Designing a minibinder against phage baseplate assembly protein V

The target is phage baseplate assembly protein V from Oscillospiraceae, possibly a single domain of it: MGNEIRLGKVSAVDHPAGMVRVVYHEKDDDVTRMIPILSTVFSGVYSMPEVGDQVLVLHLSNGTEAGVVLGRPWSEKTKPPEGAEKLYRLDMDRAPGVAMVRYDGKAKDLTIHCDGTLNITAGGAITINGKTIDLN

The starting binder is: HDLPGLSDEERDARIEAGFERLTRALAEFEKRRPDLSLLNRQLADIAAEILEGFLTRPPTINQREKFLKIVNAIAEFIRRNQ

Folding the sequences together gives this model.
Amino acid sequence: MGNEIRLGKVSAVDHPAGMVRVVYHEKDDDVTRMIPILSTVFSGVYSMPEVGDQVLVLHLSNGTEAGVVLGRPWSEKTKPPEGAEKLYRLDMDRAPGVAMVRYDGKAKDLTIHCDGTLNITAGGAITINGKTIDLN
Amino acid sequence: HDLPGLSDEERDARIEAGFERLTRALAEFEKRRPDLSLLNRQLADIAAEILEGFLTRPPTINQREKFLKIVNAIAEFIRRNQ
């Protein structure tokens, strides 16, 4: 047996370890070991799926017990908050718009929004330049 | 400079080729309808090769976008053929 790609559902999350367990209901509820989420950034991006999320898993052995989660695909039931050409959007909360960074490439507008507190700190200088700067 | 490892440019070229191979494999399935197990193995092998390219350097923003599109396409293919 060789490498295999499967679509399964998250059944458990180990937040400190950055790992999940995945179940394959179509395979008699076969389950994986705790397996890692793929990080594409060396310094790390931490964003864990929730139990019930559908995930695509790459298995690199002769079994479904070990592997790596490649990502959470969009679907009829899990649609992006919005989609358009030249749009870049990162939502940090499951609820759209609660905490996000959004770039509208058509208007060339960058938005950073958080319903709660936004803290910006630096060990060195912070430089802010604009045609105008509006402070409350 | 004639070292055994791949340069960043060579690694990126292999990753980009991997994305093209994945897209072509899915398209060829629609035309030829080969065995699903063989296609799955082919997709998995290509994905593993792409991930190997990520081991020493994070993907560019463009490569991350392509990877996400491929993940979505593979997931949709699996859903349709389950």

Every structure and binding verdict here comes from computation, not experiment.

What does R41P, in the binder's second helix, do to the starting design? It is predicted to diminish binding. R41 rests against G2 and N3 at the target's N-terminus, whereas the proline design cannot be placed reliably on the target. Proline lacks a backbone amide hydrogen and may distort this helix. The starting design remains the current lead.

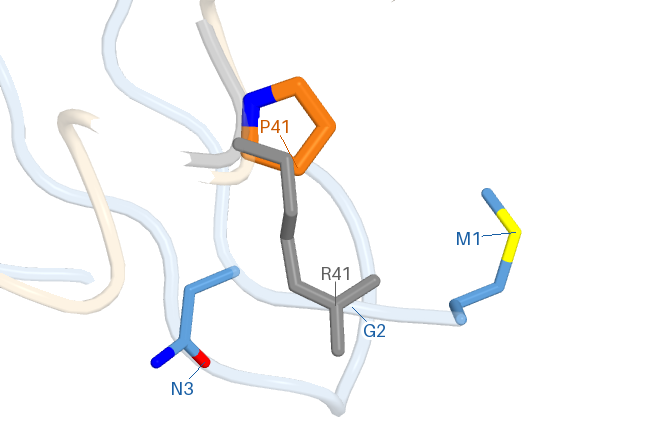
R41P near target M1, G2 and N3, with the old side chain in gray, the new one in orange and target residues in blue. Here and below, any dashes link polar atoms that lie close in one sampled model; the text goes by what most predictions agree on, which may be fewer bonds.

How does R79E, in the third helix, fare? The calculation strongly disfavors it, and it is dropped. R79 lies against target L7 and S75 and hydrogen bonds to Q54 and the backbone of W74. With glutamate, no dependable binding mode emerges. A shorter, negatively charged side chain probably cannot replace arginine's reach or its hydrogen bond donors.

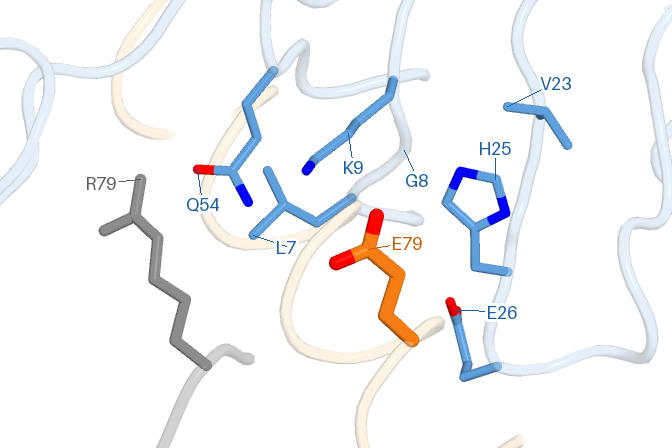
R79E, overlaid on the earlier pose, near target L7, E26 and Q54.

What happens with R41S/N72M/I78W? This design is a far poorer predicted binder, with an uncertain pose, and is set aside. Besides shortening R41, it replaces N72, which meets target P73 and W74 and hydrogen bonds to the W74 backbone, and I78, which covers target I5, R6 and L7. Methionine cannot make that bond and tryptophan may crowd the strand, but no single substitution can be blamed.

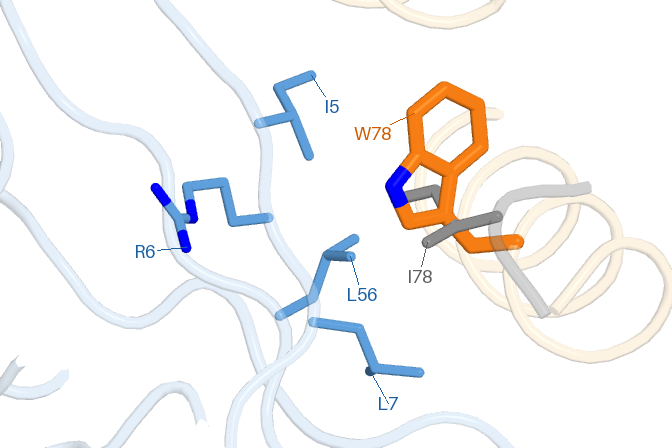
I78W near target I5, R6, L7 and L56.

How does R41K/A44M/E65S compare with the current lead? It is predicted to be very damaging and is not kept. In the lead, R41 meets the target's N-terminus, A44 sits against target N3, E4 and I5, and E65 only grazes target Y88. The new design has no reliable placement. Methionine may be too large for the space alanine occupies, though this design alone cannot show that.

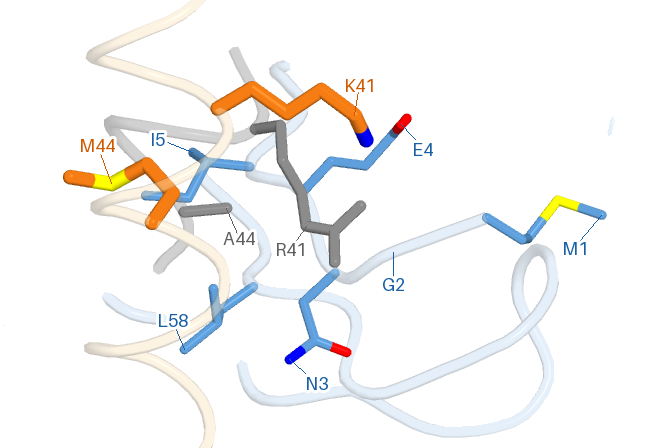
A44M and R41K near target residues M1 through I5 and L58.

What about R41K by itself? It is predicted to be tolerated, with no real gain, so the lead stands. Lysine gives up arginine's contact with target G2 and only brushes N3, suggesting that these contacts matter little and that proline's problem was its backbone. It also points to A44M, E65S or the combination as the trouble in the previous design.

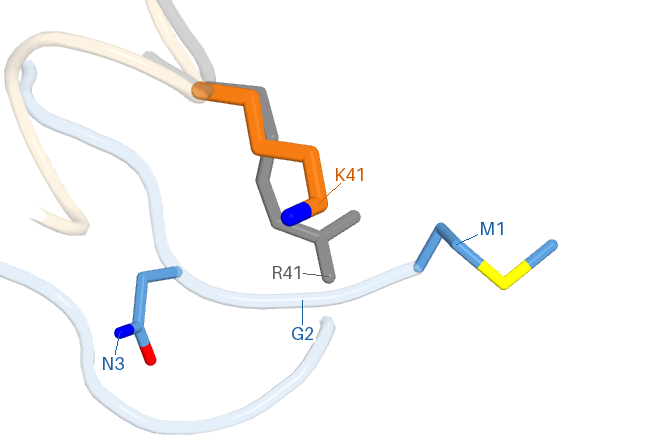
R41K near target M1, G2 and N3.

What is the effect of P58H, in the loop between the second and third helices? Predicted binding falls sharply, and the substitution is discarded. P58 leans on target F42, while the histidine design finds no convincing position. Proline may both offer a nonpolar surface to the aromatic ring and hold the loop in shape.

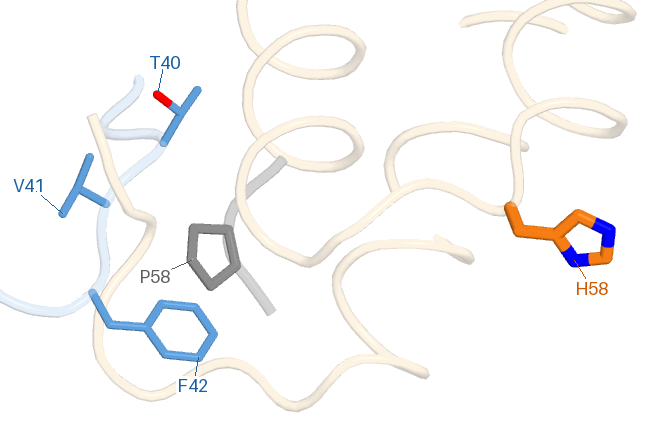
P58H, overlaid on the earlier pose, near target T40, V41 and F42.

Where does L43W/T56R/F67S leave the binder? It is heavily disfavored by the calculation, its pose becomes doubtful, and the lead is unchanged. L43 and T56 make only glancing contact with target I5 and F42, respectively, whereas F67 sits against target L38 and L70. Serine would leave those leucines uncovered, but the bulky tryptophan or the new charge could also contribute.

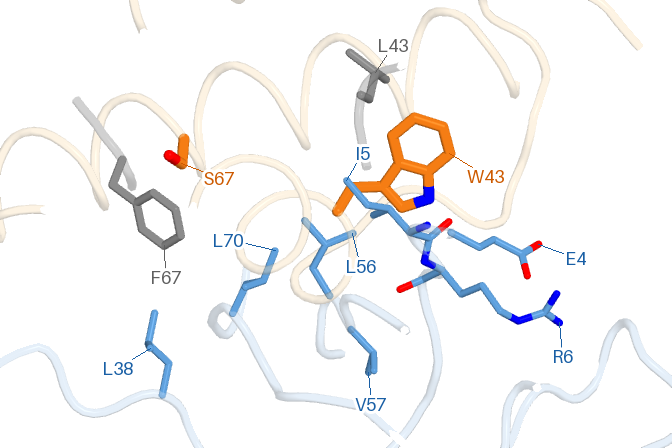
F67S and L43W, overlaid on the earlier pose, near target I5, L38, L56 and L70.

What comes of E65F, in the third helix? Predicted binding is essentially unchanged, and E65 stays. Phenylalanine settles against target Y88, which glutamate hardly reached, but binder P59 loses its contact with target T40. The aromatic pairing may be worth little, or the loss may offset it.

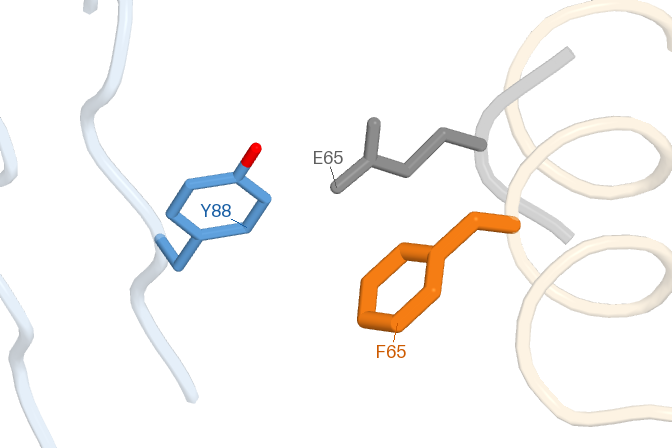
E65F beside target Y88.

How does F67H, in the same helix, perform? It is predicted to boost binding and becomes the current lead. Phenylalanine contacted target L38 and L70. Histidine no longer meets L38 in this model, but it stays against L70 and adds a hydrogen bond to that residue's backbone. Binder F54 also gains contact with target F42, and binder V71 with target P73. The likely advantage is a ring that covers a nonpolar patch while satisfying a polar backbone group.

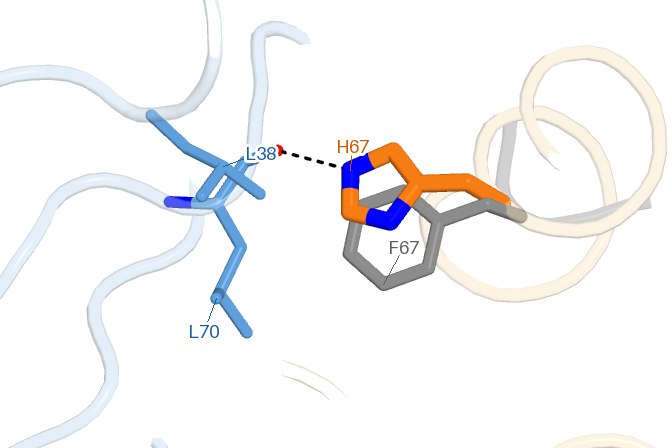
F67H beside target L38 and L70.

With H67 in place, what does E65Q do? The calculation finds little difference, so it is not adopted. In this lead E65 lies against target Y88. Glutamine makes only slight contact there, and binder F54 comes away from target F42. The negative charge at position 65 seems dispensable.

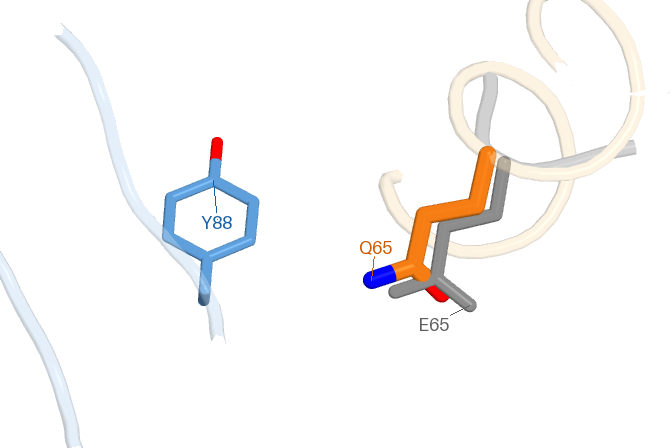
E65Q beside target Y88.

What follows from Q63H, early in the third helix? The design is a much poorer predicted binder and is dropped. Q63 has no persistent contact with the target, yet the histidine design cannot be positioned with confidence. The contacts do not explain this, although an effect on the binder's own shape is possible.

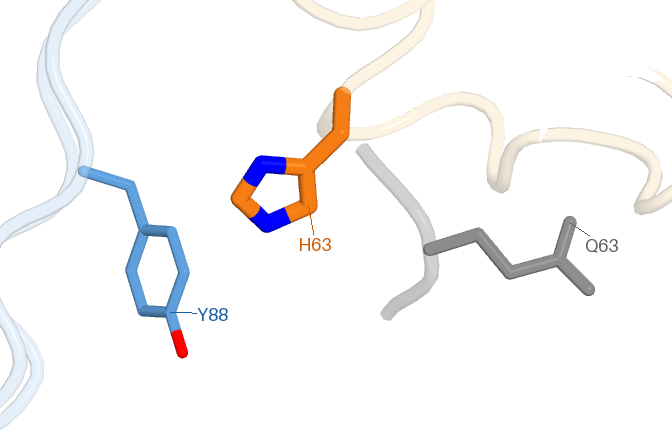
Q63H, overlaid on the earlier pose, with target Y88.

How does F29Y/E65Q/F77L compare? It is favored by the calculation, and all three substitutions pass into the current lead. Position 29, in the first helix, and position 77, in the third, make no steady target contact before or after. Q65 lies against target Y88 as E65 did, and binder N40 gains nonpolar contact with target I5. Because E65Q alone was neutral, the gain probably involves one or both of the other substitutions, perhaps through how the helices fit together.

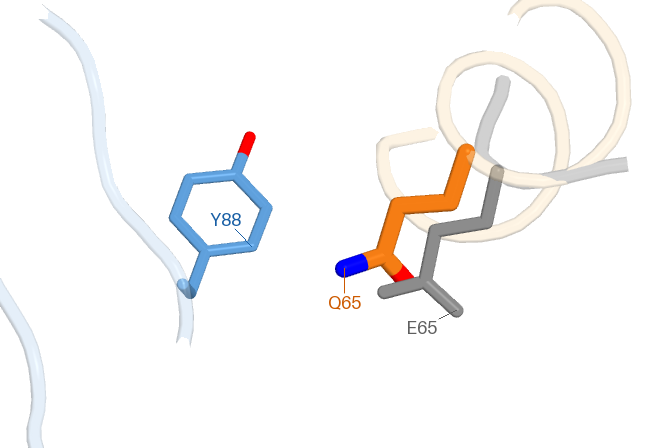
E65Q beside target Y88.

What is the result of A48Q/I74M/A75L? It is predicted to be severely damaging, leaves no trustworthy pose and is not carried forward. In the lead, A48 skims target N3, L58 and L60, I74 meets target I5 and L56, and A75 fits against target L7 and P73. Longer side chains may hold the helices away from this largely hydrophobic surface, though their individual effects cannot be separated.

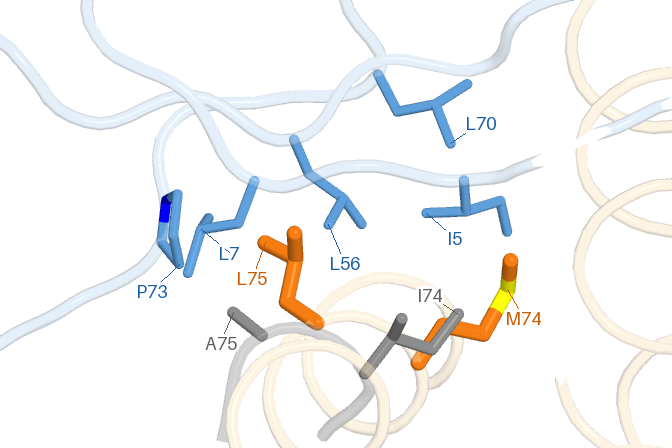
A75L and I74M, overlaid on the earlier pose, near target I5, L7, L56 and P73.

What does P34G do in the loop joining the first two helices? It is predicted to diminish binding, so P34 stays. Neither residue is in steady contact with the target, but binder P59 shifts from target F42 to T40, and binder I61 loses target Y88. Replacing rigid proline with flexible glycine may loosen the scaffold enough to disturb distant contacts.

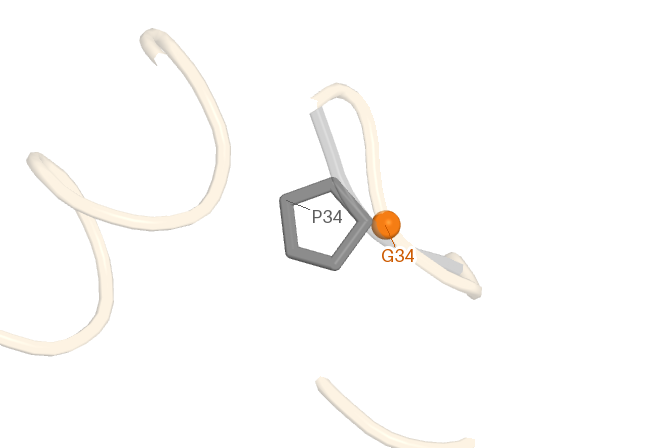
P34G, with no target residue close enough to be drawn.

How does I61L, at the start of the third helix, turn out? It is predicted to be tolerated, without displacing the lead. Both isomers lie against target Y88, so either nonpolar shape appears to serve. Binder L51 gains contact with target F42 and binder R64 hydrogen bonds to target S43, yet these additions bring no clear predicted benefit.

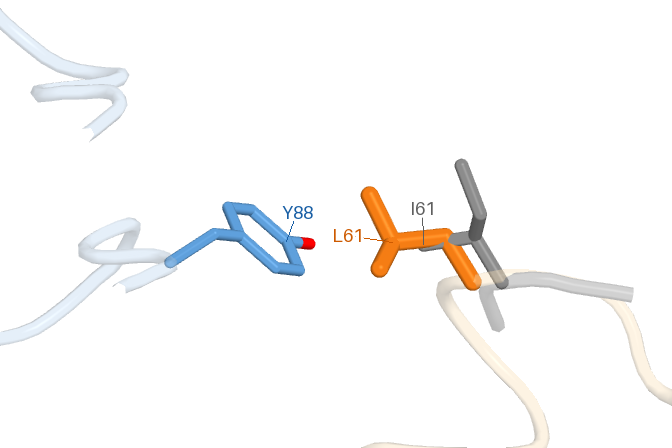
I61L beside target Y88.

What about L3W, in the binder's N-terminal loop? This substitution is predicted to be advantageous, and the design becomes the current lead. Neither leucine nor tryptophan makes lasting contact with the target, so the interface does not account for the gain. The larger ring might steady the binder's own fold, but that is conjecture.

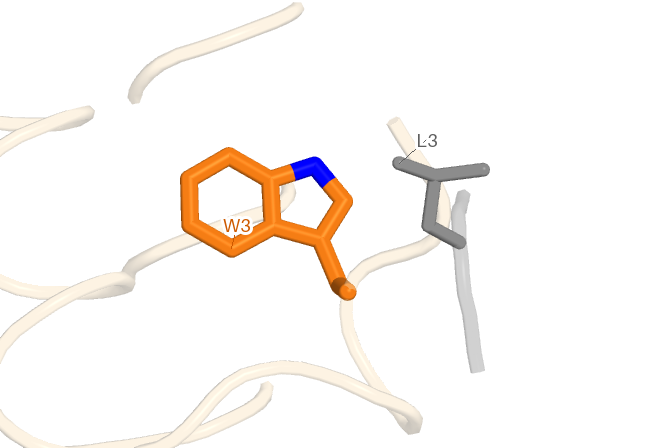
L3W, with the old binder overlaid on the new pose and no target residue close enough to be drawn.

What effect does A48V have in the second helix? Predicted binding stays about level, and A48 is retained. Alanine lightly touches target N3, L58 and L60, while valine makes firmer contact with L58. There appears to be room for a slightly larger nonpolar group, but little reward for filling it.

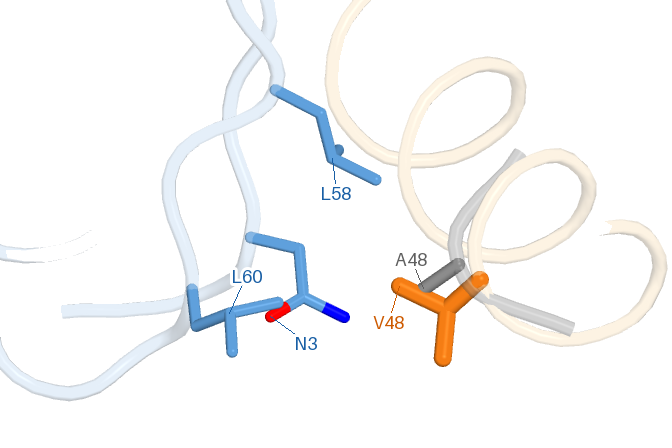
A48V near target N3, L58 and L60.

How does E16D, in the first helix, compare? The calculation is indifferent to it, and the lead is kept. Neither acidic residue engages the target steadily, and shortening the side chain while preserving its charge apparently matters little here.

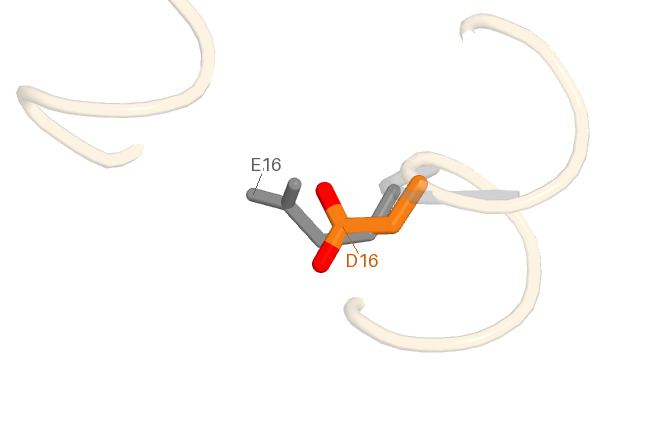
E16D, with no target residue close enough to be drawn.

What happens with R33P, in the loop after the first helix? It is disfavored by the calculation and is not kept. Position 33 has no regular target contact with either residue. Elsewhere, binder P58 gains contact with target F42, but binder F54 loses it, and H67 loses the contact with target L38 that it has in the current lead. A second proline beside P34 may strain the turn and shift the helices.

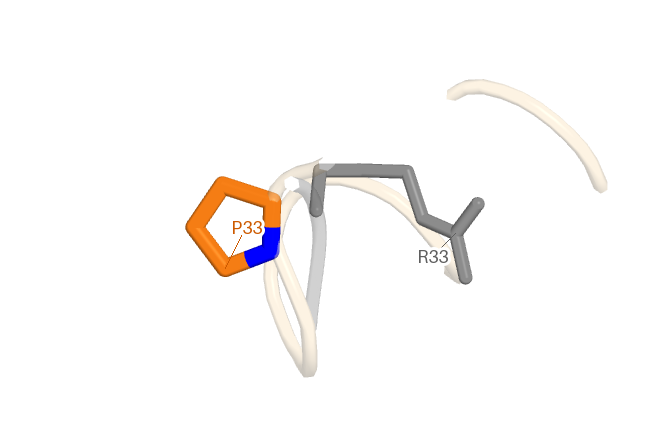
R33P, with no target residue close enough to be drawn.

The best design overall carries L3W/F29Y/E65Q/F67H/F77L. It is a far better predicted binder than the start, and its interface is modelled with confidence. Its sequence is: HDWPGLSDEERDARIEAGFERLTRALAEYEKRRPDLSLLNRQLADIAAEILEGFLTRPPTINQRQKHLKIVNAIAELIRRNQ

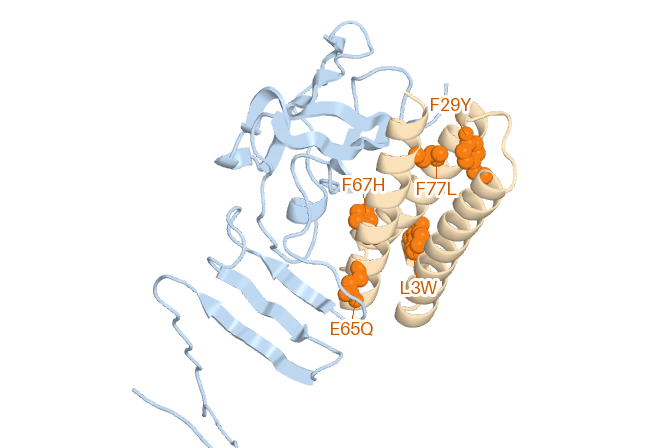
The final complex, with the target in pale blue, the binder in pale orange and side chains that differ from the start as orange spheres.

Against this target, the predictions favor a binder whose second and third helices cover a hydrophobic surface and add hydrogen bonds, several to the target's backbone. Nonpolar binder residues A47, L51, V71, I74 and I78 together cover target I5, L7, L56, L58, V68 and L70, with small alanines at 44 and 75 where the fit looks close. Binder F54 and P59 meet target F42. Among the polar residues, binder N40 bonds to the backbone of target I5, D45 to N3, N72 to the W74 backbone, and R79 to both Q54 and that same backbone. Many of these positions were never varied alone, so their roles are inferred from the models.

The clearest predicted preferences are histidine at binder position 67, a ring that can also bond to the target L70 backbone, and arginine over glutamate at 79. There is more latitude elsewhere on the binder, with lysine tolerated at 41, valine at 48, leucine at 61, and glutamine or phenylalanine at 65. The predictions argue against proline at 33 or 41, glycine at 34, histidine at 58 or 63 and, less certainly, bulk at 44, 75 or 78. They also favor attention to the scaffold, since W3 and the design carrying Y29 and L77 improve predicted binding although none of these residues steadily touches the target.